A binder for this site on uroporphyrinogen-III synthase from Gracilibacillus had to satisfy two kinds of chemistry at once: a nonpolar patch suited to close packing, and nearby charged side chains that are costly to bury without partners.

Target sequence: MKQPLAGKNIMVTREATQALPLVHLLEAEGASCYRVPLLRFKAIINKKNHQQFLQLKEKADWLFFTSANAVCFFDHYVKTMGLTINQKIASVGEKTTSMLESYGYIIDFQPTVYRGDIMVKEFLHRYGKQKIALIVGSKSRPEIPQLLKKAEISFEKIVIYRTIKNTEVQPLLKQTVSKVDAVFFTSPSTVQAFQQFLTTQHFERIKEEVVAVAIGQTTATALEKAMFSDIISPDNFTIEDMVQCYINYMEKR

Starting minibinder, 87 residues: MEEKEEEVEVNGDKVRIKYSPEDGIKVRIERPGKLPYVLDLTEDELDFFLENYEYVPVDVSKNGIVVMVFAPREEIKPFLEAIKKLV

Folding the sequences together gives this model.
Amino acid sequence: MKQPLAGKNIMVTREATQALPLVHLLEAEGASCYRVPLLRFKAIINKKNHQQFLQLKEKADWLFFTSANAVCFFDHYVKTMGLTINQKIASVGEKTTSMLESYGYIIDFQPTVYRGDIMVKEFLHRYGKQKIALIVGSKSRPEIPQLLKKAEISFEKIVIYRTIKNTEVQPLLKQTVSKVDAVFFTSPSTVQAFQQFLTTQHFERIKEEVVAVAIGQTTATALEKAMFSDIISPDNFTIEDMVQCYINYMEKR
Amino acid sequence: MEEKEEEVEVNGDKVRIKYSPEDGIKVRIERPGKLPYVLDLTEDELDFFLENYEYVPVDVSKNGIVVMVFAPREEIKPFLEAIKKLV
Repeated sequence: MKQPLAGKNIMVTREATQALPLVHLLEAEGASCYRVPLLRFKAIINKKNHQQFLQLKEKADWLFFTSANAVCFFDHYVKTMGLTINQKIASVGEKTTSMLESYGYIIDFQPTVYRGDIMVKEFLHRYGKQKIALIVGSKSRPEIPQLLKKAEISFEKIVIYRTIKNTEVQPLLKQTVSKVDAVFFTSPSTVQAFQQFLTTQHFERIKEEVVAVAIGQTTATALEKAMFSDIISPDNFTIEDMVQCYINYMEKR
Repeated sequence: MEEKEEEVEVNGDKVRIKYSPEDGIKVRIERPGKLPYVLDLTEDELDFFLENYEYVPVDVSKNGIVVMVFAPREEIKPFLEAIKKLV
């Protein structure tokens, strides 16, 4: 069926800077999208990380980046403080490397496979024990810190951004949620924010009226706990498979 | 400190403040003829900006899309001082 989502109104709740690929996939299938970013990223600038950046030259020879978001916030911080960065740079994978290069940074190391365990293993094999600063968000996964700790590597985490609920979008959510056939959720936190931003009465109606599309199992579980009546999720946890999952669901009716 | 919601006027701008232990300090500054400033702060960040930095990172919001900008400290300081009195 060409344009299998023609006439469908879909809410995309993903953080604003990351939402466009999913919107484009849905629009290519004929859908109309409402972008309602329920979460956003907020810079962390405080005494602790300010001092960590001032001491970076003495405390670290390598900077580790494991997300493209961290790169964006790092570059803003460095430019705002007028810092010169002379450390070597390790990137976990291609997306993070591309972001680093777009800001003019030169990458000194990237693992052969885009996994944290391989990154640490290959790094230690090639360079041995080094002084490392991990440039991270507040909700970064603990895998790399745990592996570095097990390897008895000196490291410091520098936390430079956090994920927060985007209360600025509440009016837009309330205005548009009754107009959509489906809501696409890409994390448990977006489910929580959706429920929090609506009145209890409004949420109780909406959870019975929409198809809730989860990117993966942890998000689907959050939707089940919130008692949405129609929950679907793809076998593979990609935005492409989210879209196909919804197309297949609509075709079976 | 329990959940609080206040609205004050600072130099002709309307400042709405929501404070709770769980959510921290959430501020919206309505500026005539300009997009609103949005702040989402911890108490430690509030204190840091009052004492430090020539420029304060604030967010600018349009239809739920938020962009960080750096505002001169002198422009933001009256708002930060008003917020500090309430928390």

All structures and binding effects described here were predicted by computation, and none was measured. On the target, Ile45, His50, His76, Thr80 and Met81 offered packing surface, while Arg40, Lys42, Arg162 and Glu168 supplied charge. Each step mutated the current lead, the best design up to that point, and was judged against it.

The first step changed binder Tyr53 to Phe, at a loop position resting against target Ile45. The mutation was predicted to be beneficial and was carried forward. Phe53 kept that contact and added target His50 and Met81, suggesting that the ring settled into the patch more easily without its hydroxyl.

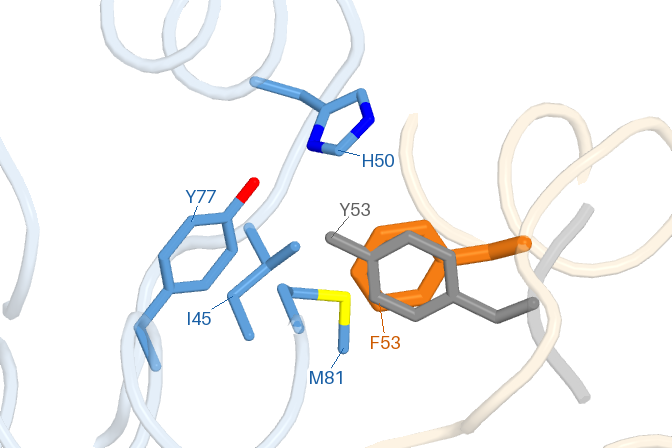
Binder Tyr53 to Phe, with the old side chain in gray, the new one in orange, and target Ile45, His50, Tyr77 and Met81 in blue. Here and below, any dashes link polar atoms that lie close in one sampled model; only those that persist from model to model count as bonds in the text.

Next came binder Pro57 to Leu, in strand 5, where the proline also lay against target Ile45. Predicted binding was far weaker, and the mutation was dropped. No reliable binding arrangement emerged, so contacts could not explain the loss, although the larger leucine may have lacked room among its neighbors.

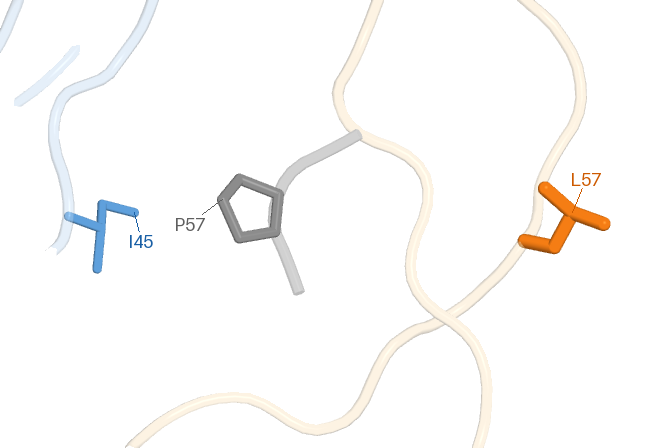
Binder Pro57 to Leu beside target Ile45, overlaid on the earlier design's pose.

Binder Ser61 to Thr added a methyl group to a strand 5 residue that touched and hydrogen-bonded to target Glu168. This was computed to be unfavorable. Thr61 kept the contact without the hydrogen bond, and target Arg162 lost both its backbone hydrogen bond with binder Asp40 and its salt bridge with binder Glu45. The branched side chain probably disturbed the alignment of these polar groups.

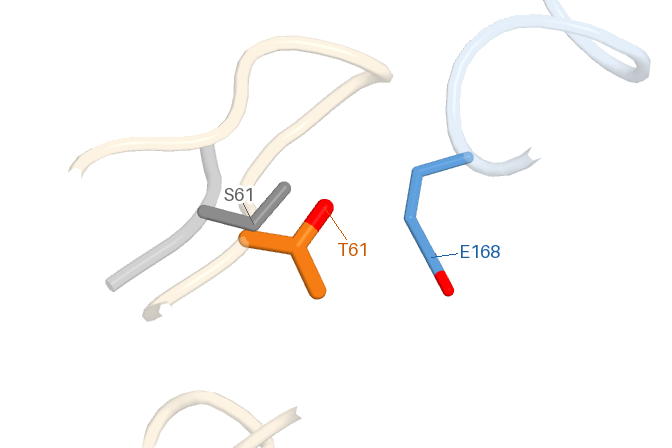
Binder Ser61 to Thr next to target Glu168.

The fourth step combined binder Glu45 to Tyr, Phe48 to Asp and Asp59 to Trp. In helix 1, Glu45 had paired with target Arg162, and Phe48 had covered target Asn46, Lys47 and His50. Asp59, in strand 5, had formed salt bridges with target Arg40 and Lys42. The set was predicted to be strongly deleterious, and the binder could not be placed with confidence. Losing both charge pairing and aromatic packing was a plausible cause, with no single mutation isolated.

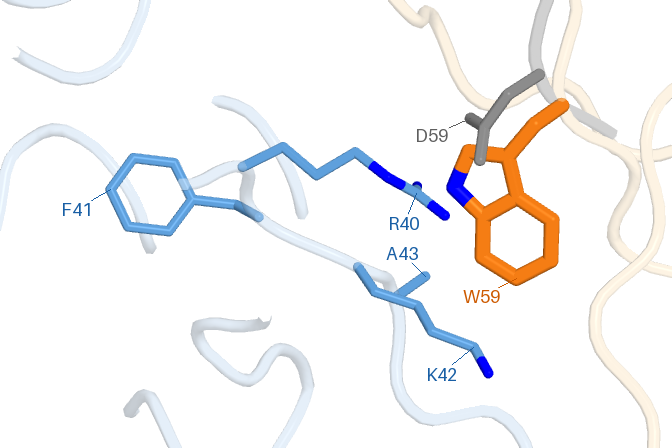
Binder Asp59 to Trp with target Arg40, Phe41, Lys42 and Ala43.

Binder Val56 to Leu enlarged a strand 5 residue that had no consistent contact with the target. It was predicted to be neutral, and the current lead stayed unchanged. Leucine found no partner either. Binder Tyr55, Met68 and Phe70 lost contact with target Thr80, Ala43 and Ile45, respectively, apparently at little cost.

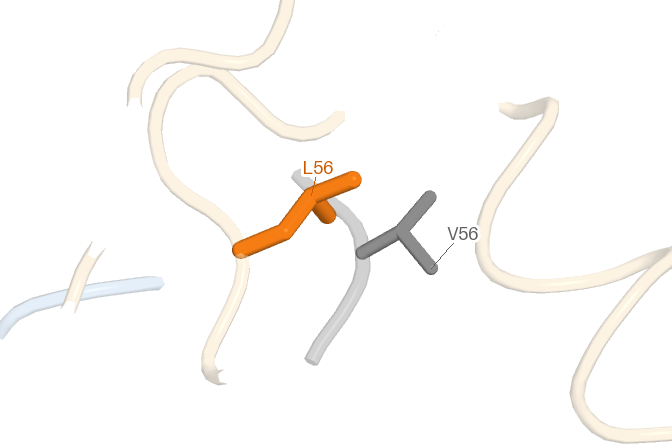
Binder Val56 to Leu, with no target residue near enough to draw.

In strand 6, binder Phe70 to Thr removed a ring that lay against target Ile45, His76, Thr80 and Met81. Predicted binding was stronger, and this variant became the current lead. Thr70 only grazed target His76 and Thr80, while binder Phe53 lost target His50 and binder Met68 lost target Ala43. These contacts did not explain the gain, though the smaller residue may have relieved crowding.

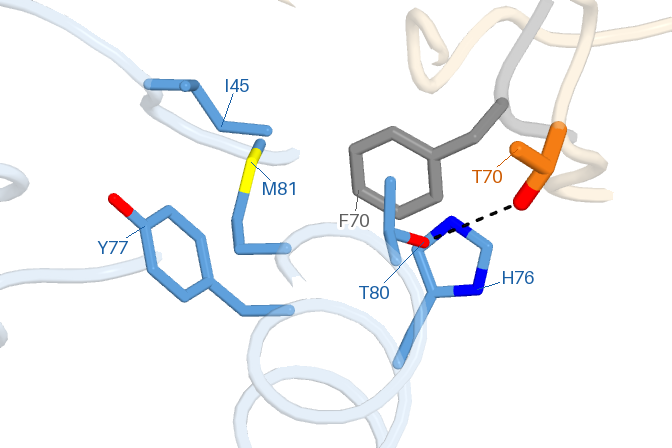
Binder Phe70 to Thr among target Ile45, His76, Thr80 and Met81.

Binder Phe48 to Leu replaced the helix 1 ring spanning target Ile45, Asn46, Lys47 and His50. The exchange was computed to be unfavorable. Leucine reached only the first two of these, and although binder Phe53 regained target His50, the broad aromatic face at position 48 seemed the better match for this surface.

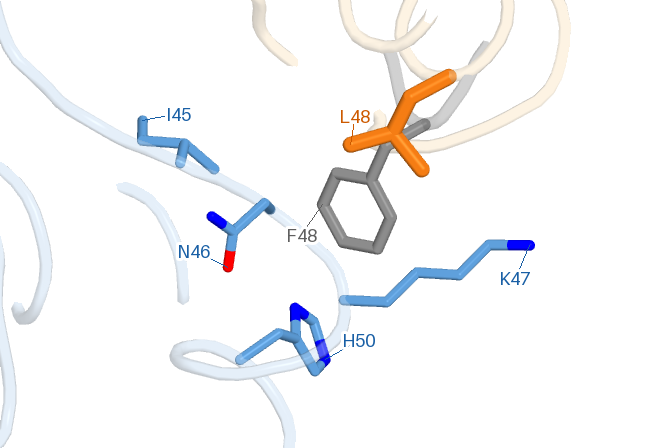
Binder Phe48 to Leu facing target Ile45, Asn46, Lys47 and His50.

The eighth step joined binder Lys26 to Leu, Glu45 to Arg and Asp59 to His. Lys26, in strand 3, had leaned on target Thr167, and Asp59 had paired with target Arg40. Glu45 had engaged the target through a hydrogen bond to the Ile45 backbone, packing against Asn46 and a salt bridge with Arg162. Predicted binding was much weaker, with no dependable model of the complex. Removing acids from a basic surface, and turning one into a positive charge, likely contributed.

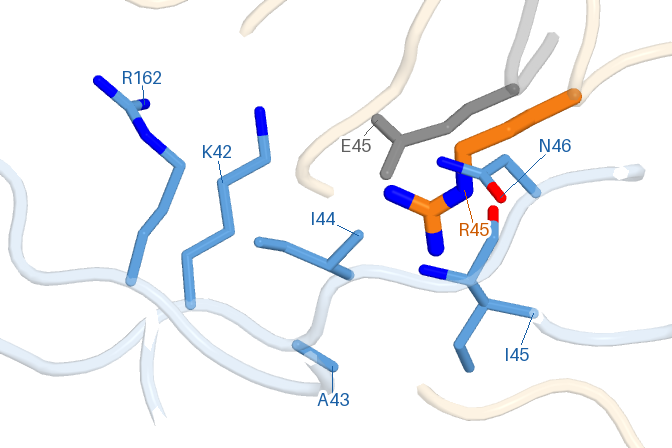
Binder Glu45 to Arg near target Lys42, Ile45, Asn46 and Arg162.

Binder Lys26 to Pro then altered only the residue touching target Thr167. It was predicted to be deleterious. Proline made no lasting target contact, and binder Phe48 lost target Ile45. Proline has a short reach and lacks the backbone NH used in strand pairing, either of which might have mattered.

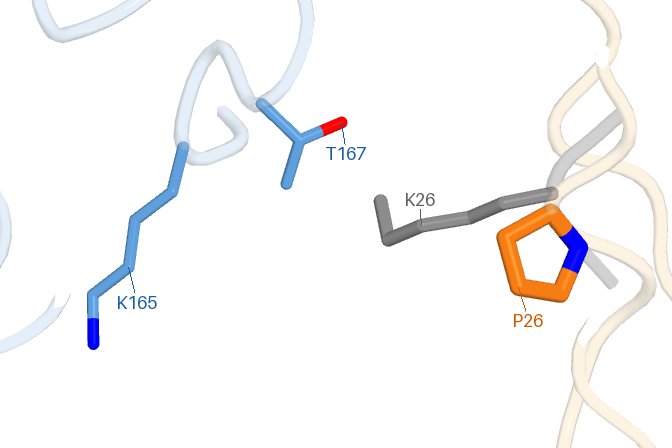
Binder Lys26 to Pro alongside target Lys165 and Thr167.

Binder Glu45 to Pro, Phe48 to Ile and Phe53 to Tyr came together. On the target, the glutamate had engaged Ile45, Asn46 and Arg162, the first ring had covered Ile45 through Lys47 plus His50, and the second had touched Met81. The combination was computed to be highly unfavorable and gave no trustworthy pose. A lost salt bridge, a disturbed helix and poorer packing were all possible causes.

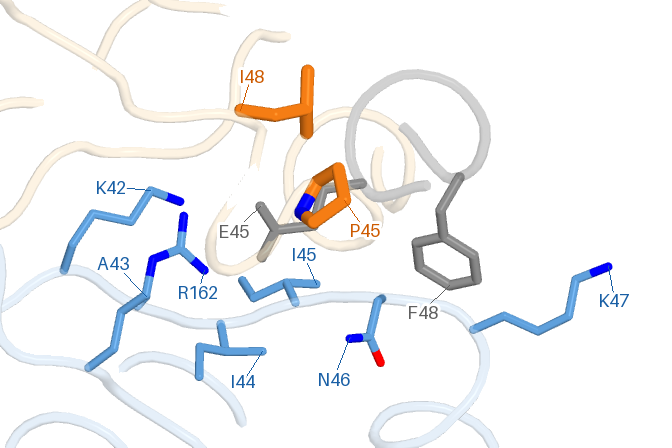
Binder Phe48 to Ile and Glu45 to Pro, overlaid on the earlier design's pose, with target Ile45, Asn46, Lys47 and Arg162.

The next set comprised binder Glu45 to Ser, Phe48 to Asn and Met68 to Leu. The helix residues had the partners just described, and Met68, in strand 6, sat against target Phe73 and His76. Predicted binding weakened sharply. Leu68 kept both contacts, but Ser45 merely brushed target Ile45, and Asn48 hardly reached target Ile45 and Asn46. Binder Asp40 lost target Ile164, while binder Phe53 gained target His50. The shortened helix side chains were the likelier cause, though the effects were not separated.

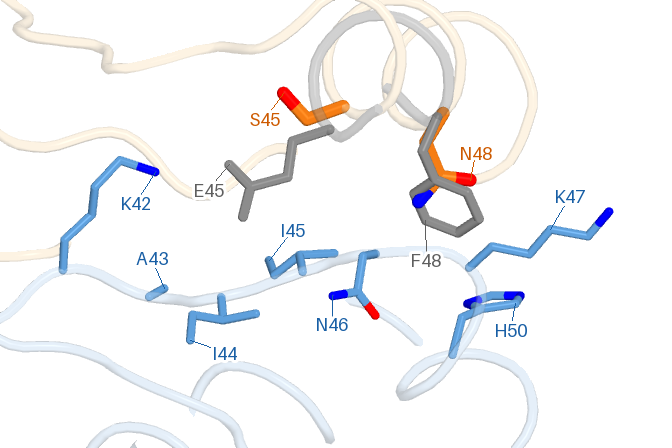
Binder Phe48 to Asn and Glu45 to Ser with target Ile45, Asn46, Lys47 and His50.

Binder Glu45 to Val, made alone, replaced the acid that engaged target Arg162, Asn46 and the Ile45 backbone. The mutation was predicted to be deleterious. Valine only skimmed target Ile45 and Asn46, and binder Asp40 lost its salt bridge with target Arg162 and its packing against target Lys42 and Ile164. Glutamate's length and charge appeared to support a wider polar network.

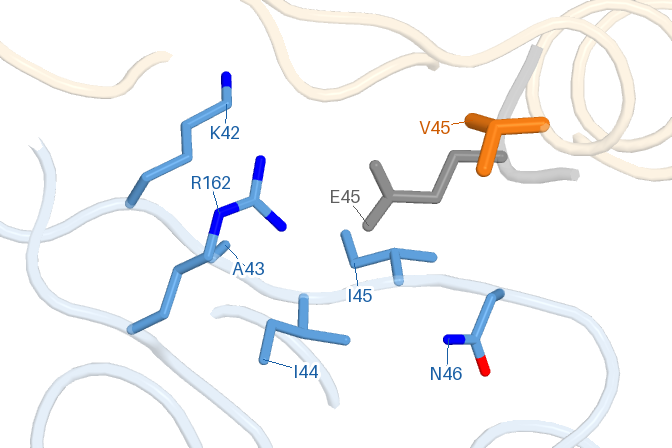
Binder Glu45 to Val beside target Lys42, Ile45, Asn46 and Arg162.

The thirteenth step introduced binder Lys26 to Arg, Leu41 to Met and Pro57 to Leu. Lys26 had contacted target Thr167, Leu41 in strand 4 had grazed target Arg162, and Pro57 had rested on target Ile45 and Thr80. The set was computed to be highly favorable, and all three mutations entered the current lead.

Arg26 hydrogen-bonded to the backbone of target Lys165, despite lying near the like charge of target Arg40. Met41 remained peripheral, and Leu57 nestled against target Ile45 and His76. Binder Phe48 gained target Met81 and binder Phe53 gained target His50, although binder Asp40 lost its salt bridge with target Arg162. No one mutation could be credited. The contrast with the second step suggested that Leu57 depended on context: replacing binder Phe70 may have opened space, or the accompanying mutations may have helped.

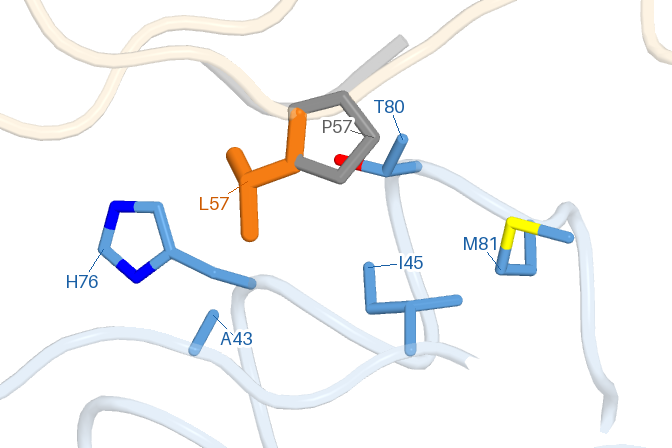
Binder Pro57 to Leu among target Ala43, Ile45, His76, Thr80 and Met81.

Binder Val56 to Leu recurred in this new background, where the valine lightly touched target Thr80. Predicted binding was weaker. Leu56 had no stable target contact, and although binder Phe53 gained target Ile45, binder Phe48 lost target Met81 and binder Thr70 lost a hydrogen bond to target Thr80. Bulk that was tolerated earlier perhaps now unsettled the repacked patch.

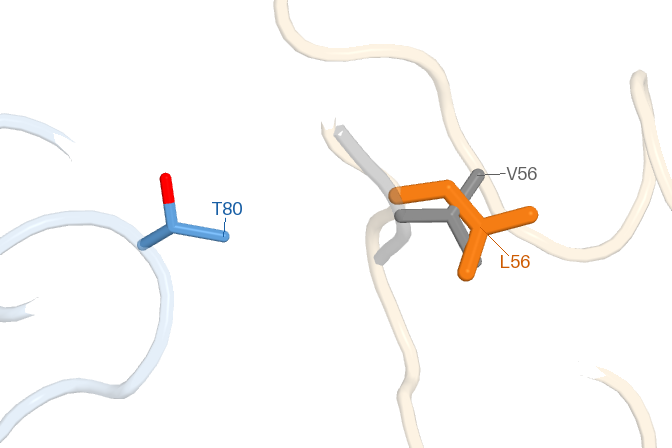
Binder Val56 to Leu near target Thr80.

Binder Leu57 to Met placed a flexible, unbranched chain where leucine met target Ile45 and His76. It was computed to be unfavorable. Met57 kept those partners and added target Thr80, and binder Glu45 regained its hydrogen bond to the target Ile45 backbone. However, binder Phe48 again lost target Met81, and binder Thr70 its bond to target Thr80, suggesting that the fit of neighbors outweighed the extra contacts.

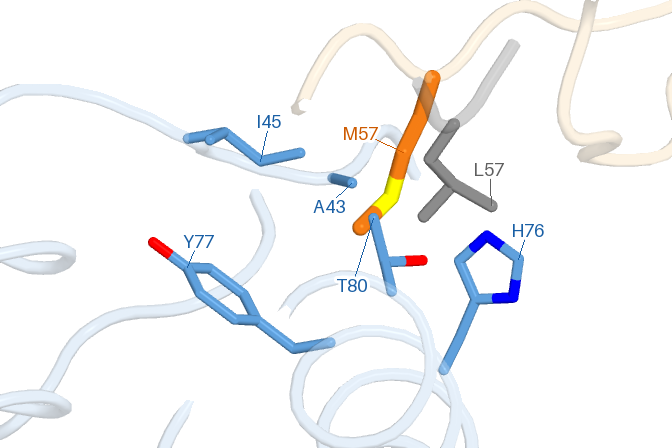
Binder Leu57 to Met with target Ile45, His76, Tyr77 and Thr80.

Binder Gly64 to Val added a side chain to a loop residue that made a backbone hydrogen bond with target Asn166. This was predicted to be severely deleterious, leaving the binder's placement uncertain. Glycine allows backbone angles and close approaches that valine does not, and the loop probably relied on that freedom.

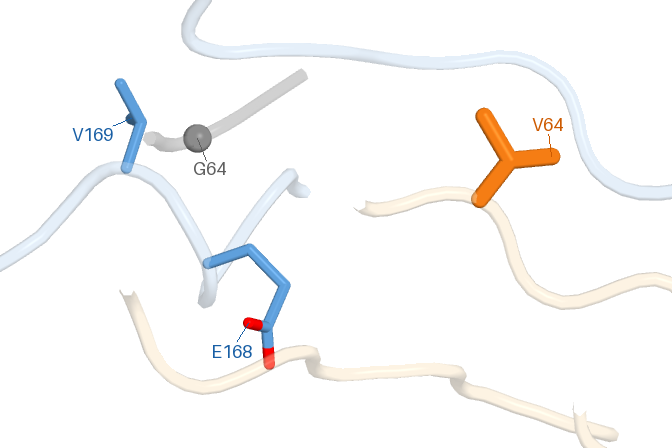
Binder Gly64 to Val, overlaid on the earlier design's pose, with target Glu168 and Val169.

The best design overall came from the thirteenth step and carried Lys26 to Arg, Leu41 to Met, Tyr53 to Phe, Pro57 to Leu and Phe70 to Thr. Its interface was modelled with confidence, and its predicted binding was far stronger than that of the starting design.

Final sequence: MEEKEEEVEVNGDKVRIKYSPEDGIRVRIERPGKLPYVLDMTEDELDFFLENFEYVLVDVSKNGIVVMVTAPREEIKPFLEAIKKLV

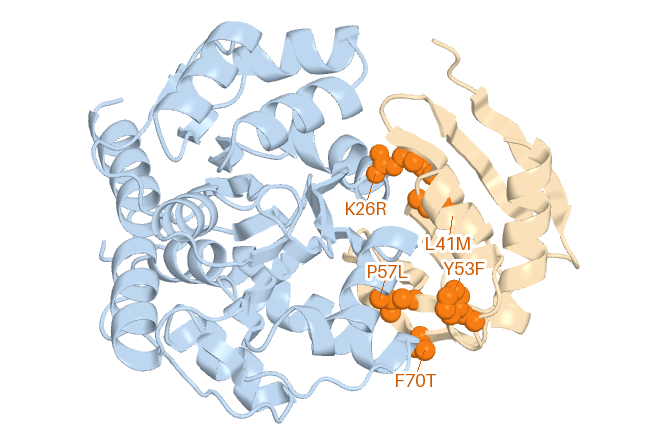
The whole final complex, with the target in pale blue, the binder in pale orange and the mutated side chains as orange spheres.

Over the target's Ile45, His50, His76 and Met81, the predictions favored well-fitted nonpolar binder residues: phenylalanines at 48 and 53, and leucine at 57 in the company of Thr70, Arg26 and Met41. Binder Met68 extended this packing to target Phe73. Opposite target Arg40, Lys42 and Arg162, the favored designs kept acids at binder positions 40, 45 and 59, although only Glu45 was tested alone. Binder Ser61 and the unvaried Arg28 partnered target Glu168, while binder Arg26 and Gly64 hydrogen-bonded to target Lys165 and Asn166. In the binder, the predictions argued against removing the acid at 45, shrinking the ring at 48, placing proline at 26, putting branched residues at 61 or 64, and adding bulk at 56 or 57 without regard to the surrounding side chains.